# Substitutions in a minibinder against a protein-tyrosine-phosphatase

The target was a protein-tyrosine-phosphatase from *Anaerolinea thermophila*.

Target sequence: MEHQNHRHKILFVCTGNICRSPMAEAIFQHLVKQAGVENHFEVASAATTSWEVGEPPHPGTLSVLKKHGIPINPTKRAVKITPRDLEYYDHILVMDSDNVRALKGFDKVQRLTHFAPPGSPQDIPDPYYTGDFDEVFDLIHASCQNLLKHFQKDDESTS

Starting binder sequence: KTFEQRLEDAFETLAENPDLGFSEEGKALVRRYLLHIAPKYFPGATNEQLAAMVDEKIAAQMERYRQ

Predicted structure:
Amino acid sequence: MEHQNHRHKILFVCTGNICRSPMAEAIFQHLVKQAGVENHFEVASAATTSWEVGEPPHPGTLSVLKKHGIPINPTKRAVKITPRDLEYYDHILVMDSDNVRALKGFDKVQRLTHFAPPGSPQDIPDPYYTGDFDEVFDLIHASCQNLLKHFQKDDESTS
Amino acid sequence: KTFEQRLEDAFETLAENPDLGFSEEGKALVRRYLLHIAPKYFPGATNEQLAAMVDEKIAAQMERYRQ
């Protein structure tokens, strides 16, 4: 039987669930696996909109993940966040102010860039429109590294 | 998905979001998305033709919403 107090349920959320949030999901899943703590986390991603539901991750997201040797579930398809998701996940991490507004009224919602290095922008740009997946990868990767450190620090404090 | 399905999904998002609704901000969000995807569905159309089509569809949908 699993230790319930060590499992963190994390949902990464962006507008379409094809660019930023599948990237964040894959990056964080990779980081927890590399740190040997993968069994302490449940990681997923979803969209604030139905716009791309059913679509695979964007080719730009696939390309940048492959460039850094980070696997992604090949059957991942875009899904829209549900009211049940808002209750199920412990942490809902969004990419920009549009996502914050779409989920207004839910107190578990915070920006992924809360964990970004000092001086980082508050919003993660949407590469769907900008085309710059490398810039987005760097920001998400740094934020996810600090997110993992945050949880490992919390686990030490509560143990 | 067809272009019409994507159009319907885009407007459904505005209807479901009480803070955006069919405000100018919500319309701009939908317009940006539709203009981004439209060339894939209408490869012979100019940017001006796509903008006119998208603006017409947005206006029509906004009228239905206000009724």

All structures and binding outcomes described here were predicted from models of the complex, not measured.

## 1. Leu29→Met and Arg32→Asp

The variant carrying Leu29→Met and Arg32→Asp ranked far below the parent sequence and could not be placed reliably on the target. In the binder's second helix, Leu29 had rested against target Trp51, and Arg32 against target Tyr129. Methionine is hydrophobic but more flexible than leucine, while aspartate lacks arginine's reach and reverses its charge. Either could have weakened the packing.

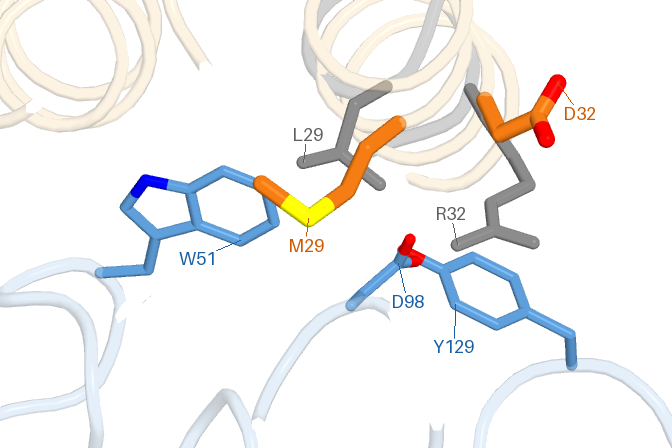
Leu29→Met and Arg32→Asp are shown with old side chains in gray, new ones in orange, and target Trp51, Asp98 and Tyr129 in blue. Dashes in these pictures mark polar contacts in a single prediction; a bond that most other predictions lack is treated as absent in the text.

## 2. Ala10→Ser and Tyr33→Phe

Predicted binding was greatly reduced by Ala10→Ser with Tyr33→Phe, and the binding mode became uncertain. Ala10, in the first helix, had packed against target Trp51. Tyr33, in the second, had lain against target Trp51, Glu52 and Tyr128, hydrogen bonding to Glu52 and the Trp51 backbone. Phenylalanine lacks the hydroxyl for such bonds, although the added polarity of serine may also have mattered.

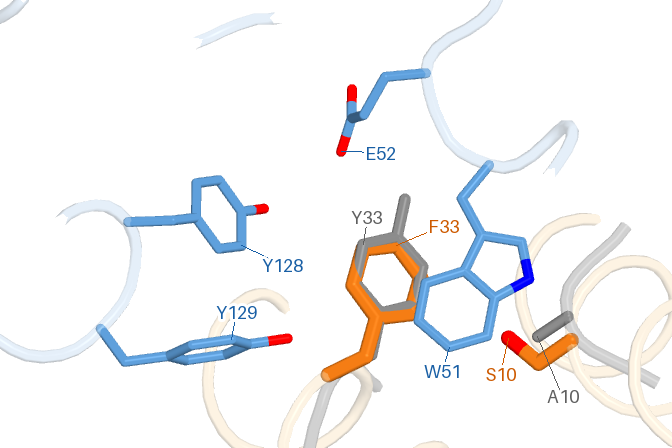
Ala10→Ser and Tyr33→Phe are shown with target Trp51, Glu52, Tyr128 and Tyr129.

## 3. Arg6→Lys and Ala10→Leu

The calculation strongly disfavored Arg6→Lys with Ala10→Leu, yielding no dependable complex. From the first helix, Arg6 had formed salt bridges with target Glu52 and Glu55 and a hydrogen bond to the Trp51 backbone. Lysine keeps the charge but cannot engage several partners as readily as a guanidinium group. Leucine may also have crowded Trp51 where alanine had fitted.

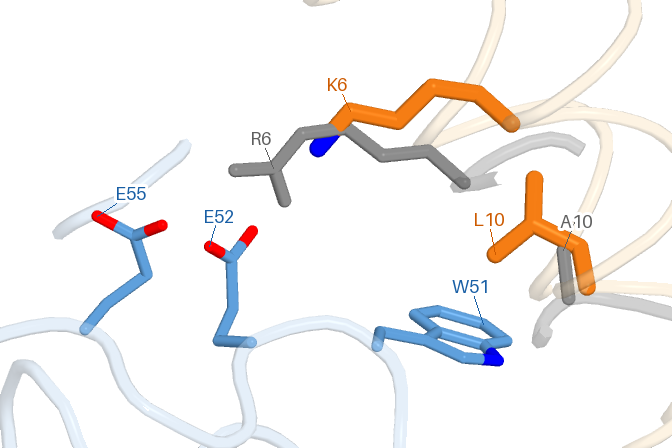
Arg6→Lys and Ala10→Leu are shown with target Trp51, Glu52 and Glu55.

## 4. Leu20→Phe and Arg32→Tyr

With Leu20→Phe and Arg32→Tyr, the variant scored far below the parent sequence, and its position on the target was unresolved. Leu20, in the first helix, had only grazed target Arg101, whereas Arg32 had packed against target Tyr129. Both substitutions introduced rigid rings that may have fitted poorly, and the second removed a positive charge.

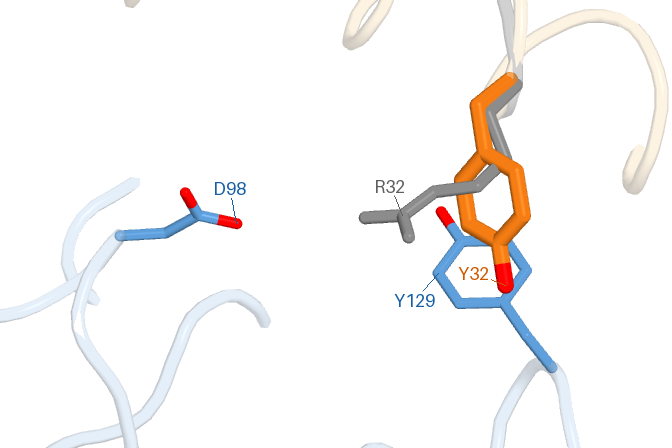
Arg32→Tyr is overlaid on the parent complex with target Asp98 and Tyr129.

## 5. Ala10→Pro and His36→Tyr

Ala10→Pro with His36→Tyr was expected to reduce affinity sharply, and no convincing arrangement emerged. His36, in the second helix, had packed against target Tyr128 and Tyr129 and hydrogen bonded to the Tyr128 backbone. The longer tyrosine would struggle to reproduce that geometry. Proline, lacking an amide hydrogen, could also have distorted the first helix beside target Trp51.

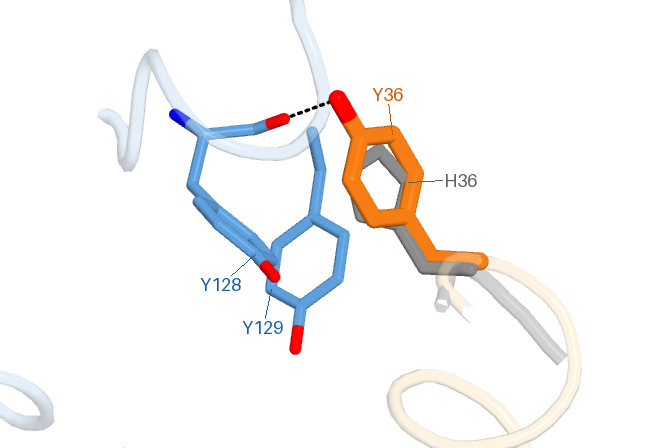
His36→Tyr is shown with target Tyr128 and Tyr129.

## 6. His36→Met

His36→Met alone ranked far lower than the parent sequence, leaving the complex poorly defined. Methionine offers nonpolar surface, but neither a flat ring to set against the two target tyrosines nor a side-chain donor for the Tyr128 backbone. The site therefore seemed to favor histidine's combination of compact shape and hydrogen bonding.

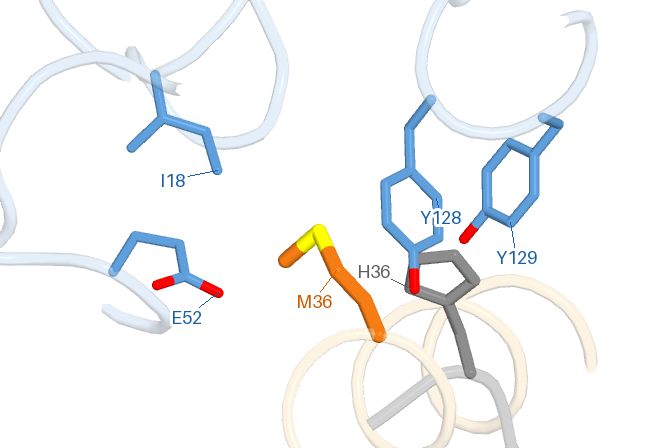
His36→Met is shown with target Ile18, Glu52, Tyr128 and Tyr129.

## 7. Arg32→Ala and Tyr33→Trp

Combining Arg32→Ala with Tyr33→Trp greatly reduced predicted binding and left the docking uncertain. Alanine removed most of the side chain that had met target Tyr129. Tryptophan kept an aromatic ring among target Trp51, Glu52 and Tyr128, but it is bulkier than tyrosine and holds its donor elsewhere. Both lost packing and crowding were plausible causes.

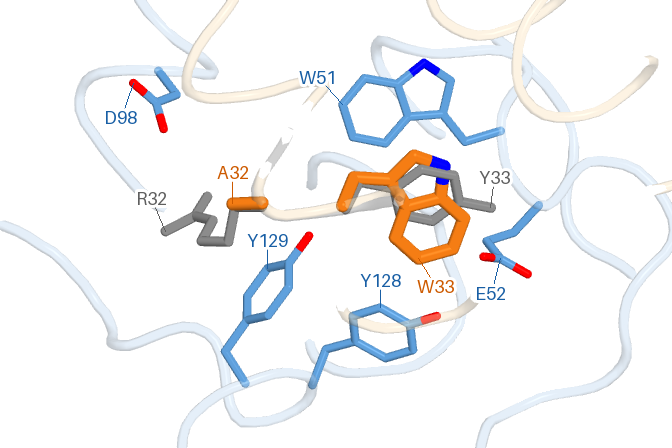
Arg32→Ala and Tyr33→Trp are overlaid on the parent complex with target Trp51, Glu52, Asp98, Tyr128 and Tyr129.

## 8. Asp9→Gly and Arg31→Glu

Asp9→Gly with Arg31→Glu scored below the parent sequence. Asp9 had packed against target Trp51, whereas glycine only brushed Ser50 and Trp51, and binder Leu29 lost its Trp51 contact as well. Position 31, in the second helix, had no persistent target contact in either form. Reduced packing and glycine's tendency to loosen helices offered an explanation, though the charge reversal could have contributed.

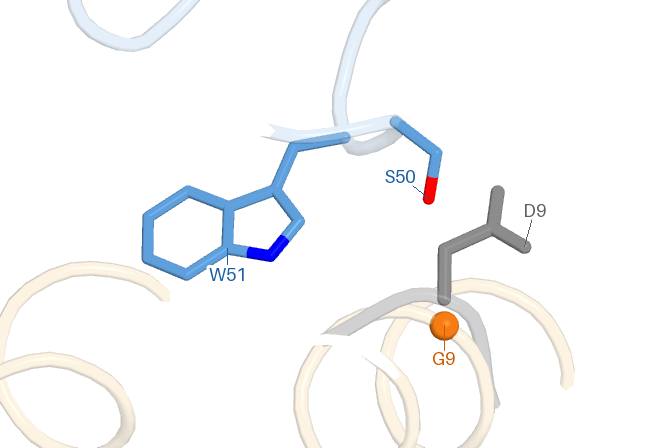
Asp9→Gly is shown with target Ser50 and Trp51.

## 9. Arg6→Lys and Tyr33→Ser

The pairing of Arg6→Lys and Tyr33→Ser was heavily disfavored by the calculation, which found no reliable placement. Both original residues had bonded to target Glu52 and the Trp51 backbone, so one site was disturbed from two helices. Serine retains a hydroxyl but lacks the ring that had given tyrosine its reach and packing surface.

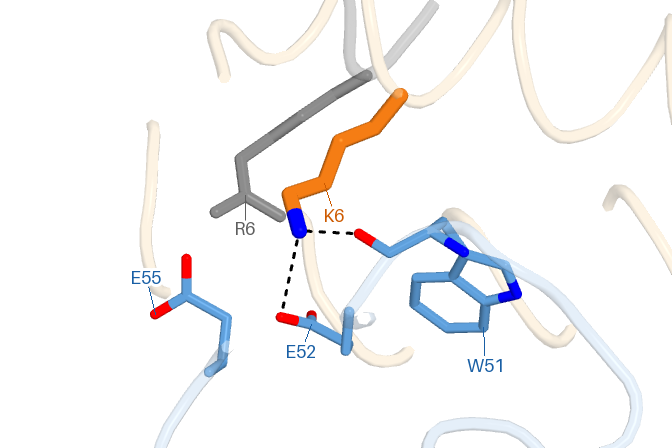
Arg6→Lys is shown with target Trp51, Glu52 and Glu55.

## 10. Leu20→Lys

Predicted binding was improved by Leu20→Lys, and this variant became the parent sequence. Leucine had scarcely met target Arg101, and lysine made no lasting target contact. New packing appeared instead along the second helix: binder Glu25 against target Arg101, Leu29 against Asp98, and Val30 against Trp51. The benefit thus seemed indirect, perhaps arising from a small shift in how the helices sat.

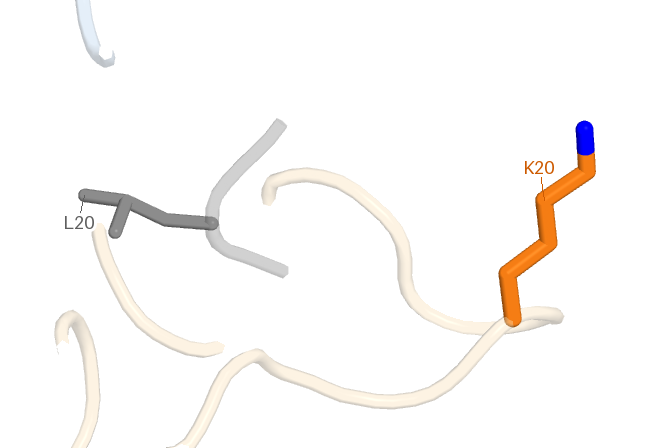
Leu20→Lys is shown with the earlier binder overlaid on the new complex and no target residue close enough to draw.

## 11. Asn47→Asp

Asn47→Asp left predicted binding essentially unchanged and was not retained. Neither residue at this third-helix position contacted the target consistently, which probably explained why an added charge of similar size made little difference.

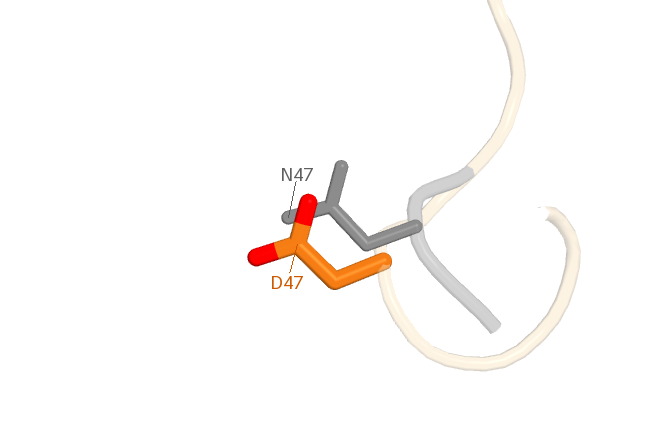
Asn47→Asp is shown with no target residue close enough to draw.

## 12. Asp9→Glu and Ala10→Leu

The variant with Asp9→Glu and Ala10→Leu ranked far lower and had no well-defined binding mode. In the parent sequence, Asp9 had packed against target Trp51, while Ala10 touched it only lightly. Both side chains grew and may have crowded the indole ring, although neither substitution was tested alone.

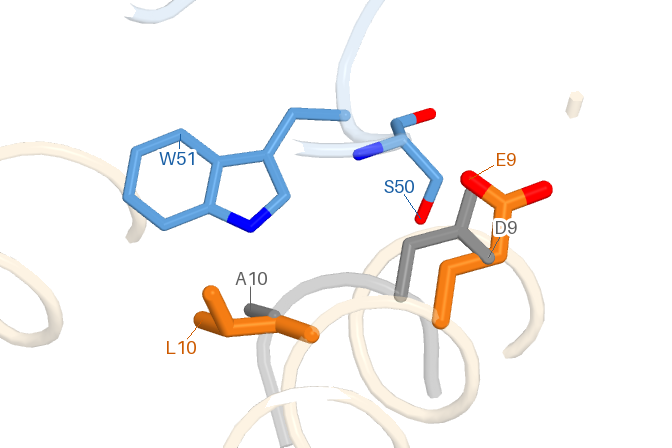
Asp9→Glu and Ala10→Leu are overlaid on the parent complex with target Ser50 and Trp51.

## 13. Ser23→Thr and Gln61→Met

Ser23→Thr with Gln61→Met was expected to enhance affinity, and both substitutions entered the parent sequence. These positions, in the second and third helices respectively, made no sustained target contact before or after. Binder Asp19 regained a salt bridge to target Lys104 seen in the starting design, but the contacts did not reveal which substitution helped or how.

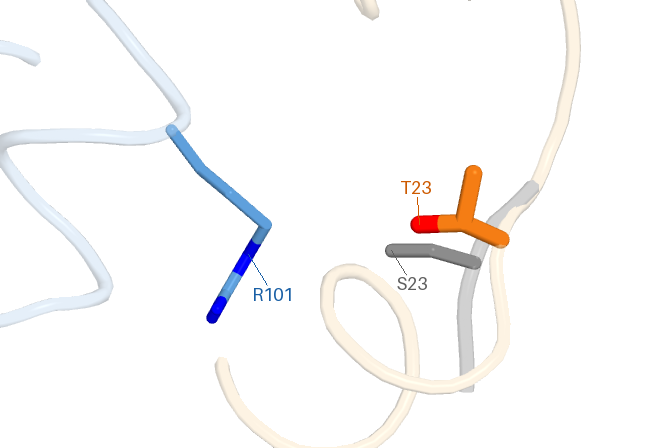
Ser23→Thr is shown with target Arg101.

## 14. Glu24→Asp and Tyr41→Phe

Glu24→Asp with Tyr41→Phe scored far below the parent sequence. Neither second-helix position engaged the target steadily in either form. Elsewhere, binder Lys1 lost hydrogen bonds to the backbone of target Ser50 and Trp51, and Asp19 lost its bridge to Lys104. Binder Arg6 gained a bridge to Glu55, and Ala10 gained packing against Trp51. The binder may have shifted, but these mixed changes did not clearly explain so large a drop.

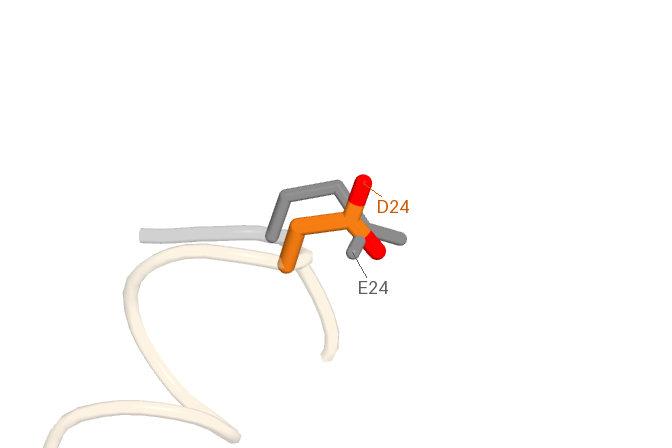
Glu24→Asp is shown with no target residue close enough to draw.

## 15. Arg32→Lys and Lys57→Gln

The variant bearing Arg32→Lys and Lys57→Gln ranked about level with the parent sequence, which was kept. Lys32 packed against target Tyr129 as arginine had, suggesting that either long, positive side chain could serve. Position 57, in the third helix, remained without a regular target contact.

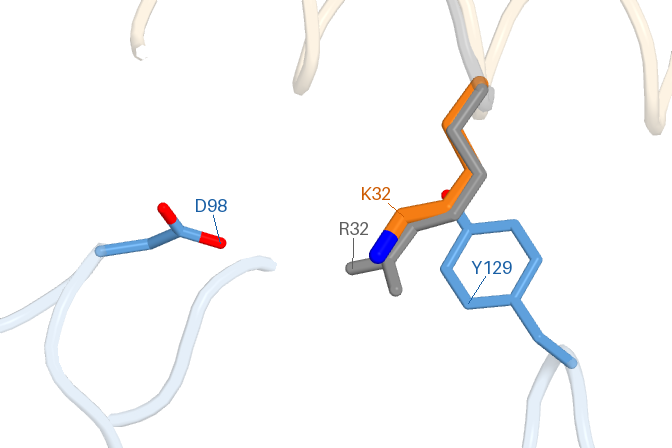
Arg32→Lys is shown with target Asp98 and Tyr129.

## 16. Pro18→Val and Arg32→Lys

The calculation favored Pro18→Val with Arg32→Lys, making this variant the parent sequence. Lys32 again preserved the packing against target Tyr129, while Val18, in the first helix, gave up proline's marginal contact with Arg101. Binder Glu12 gained a salt bridge to target Lys80, Lys20 a hydrogen bond to the Ala102 backbone, and Phe22 packing against Arg101. The bridge from binder Asp19 to Lys104 was lost. Removing proline may have let the neighboring backbone settle differently, but that substitution was never isolated.

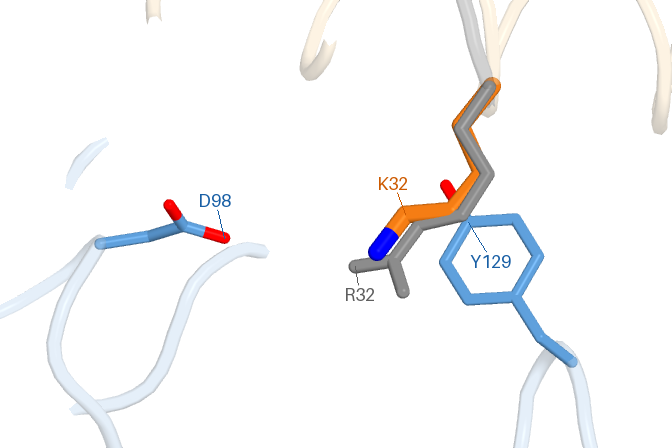
Arg32→Lys is shown with target Asp98 and Tyr129.

## 17. Glu12→Lys and Phe22→Leu

Predicted binding fell steeply with Glu12→Lys and Phe22→Leu. From the first helix, Glu12 had hydrogen bonded to target Ser50 and paired with Lys80. Lysine kept only a glancing contact with Ser50 and was probably repelled by Lys80. In the binder loop, Phe22 had packed against target Arg101 and Lys104, whose long, positive side chains suit an aromatic face, whereas leucine hardly reached Arg101. Both losses could have contributed.

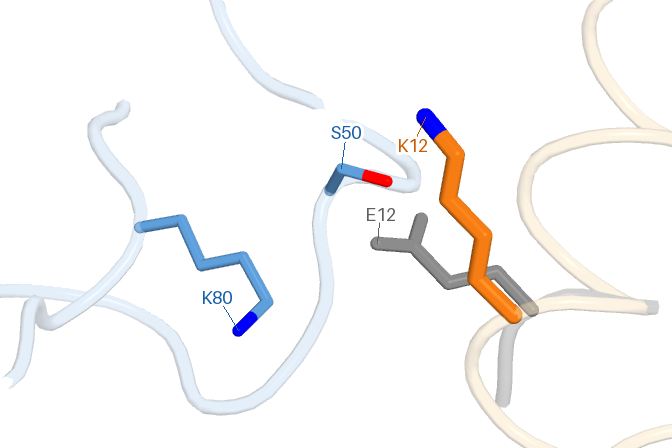
Glu12→Lys is shown with target Ser50 and Lys80.

## 18. Glu12→Arg and Lys32→Glu

Glu12→Arg with Lys32→Glu ranked far below the parent sequence and gave no trustworthy complex. Arginine replaced the acidic partner of target Ser50 and Lys80 with another positive charge. Glutamate shortened the side chain that had met target Tyr129 and may have been repelled by nearby Asp98. Either reversal could have been costly.

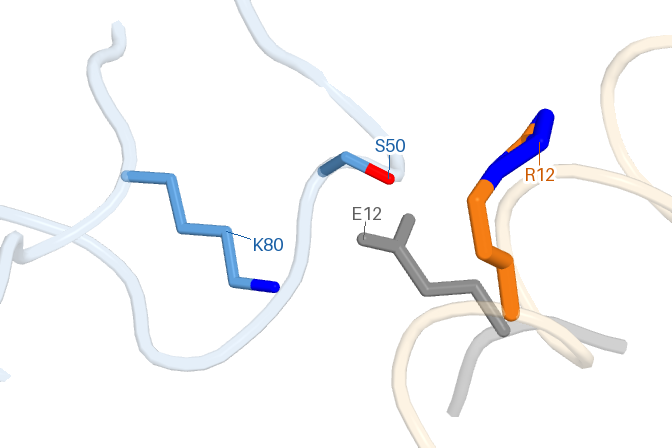
Glu12→Arg is overlaid on the parent complex with target Ser50 and Lys80.

## The final design and the target's preferences

The best design was variant 16, carrying Pro18→Val, Leu20→Lys, Ser23→Thr, Arg32→Lys and Gln61→Met. It ranked far above the starting binder, and its interface was predicted with confidence.

Final binder sequence: KTFEQRLEDAFETLAENVDKGFTEEGKALVRKYLLHIAPKYFPGATNEQLAAMVDEKIAAMMERYRQ

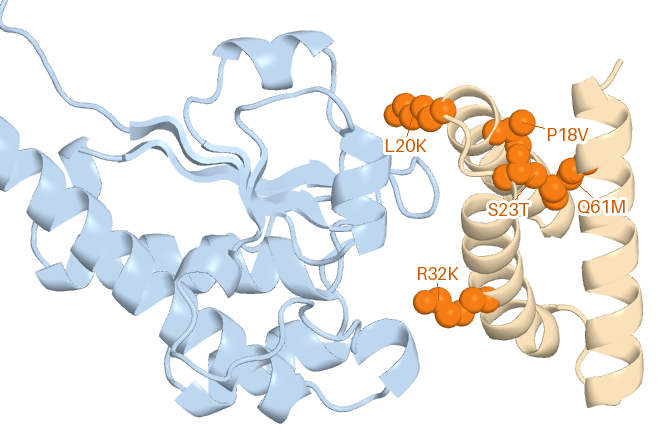
The final complex is shown with the target in pale blue, the binder in pale orange and the substituted side chains as orange spheres.

The predictions favored a binder that surrounded target Trp51, packing against it with Asp9, Thr13, Leu29 and Tyr33 while keeping position 10 small. Binder Lys1 and Arg6 supplied hydrogen bonds to the backbone of that target loop, and Arg6 and the Tyr33 hydroxyl engaged target Glu52. At target Tyr128 and Tyr129, the calculations preferred histidine at binder position 36 and a long, positive side chain at 32.

The favored design also met target Lys80 with acidic Glu12 and Glu16, and target Arg101 and Lys104 with aromatic Phe22. Its gains had come with substitutions at the edge of the interface or away from it, while the central contacts were preserved.

The predictions argued against added bulk beside target Trp51, glycine or proline at binder positions 9 and 10, positive charge at 12, negative charge at 32, and replacement of Arg6, Phe22, Tyr33 or His36. Of these cautions, only the one for His36 rested on a single substitution. The others were inferred from pairs.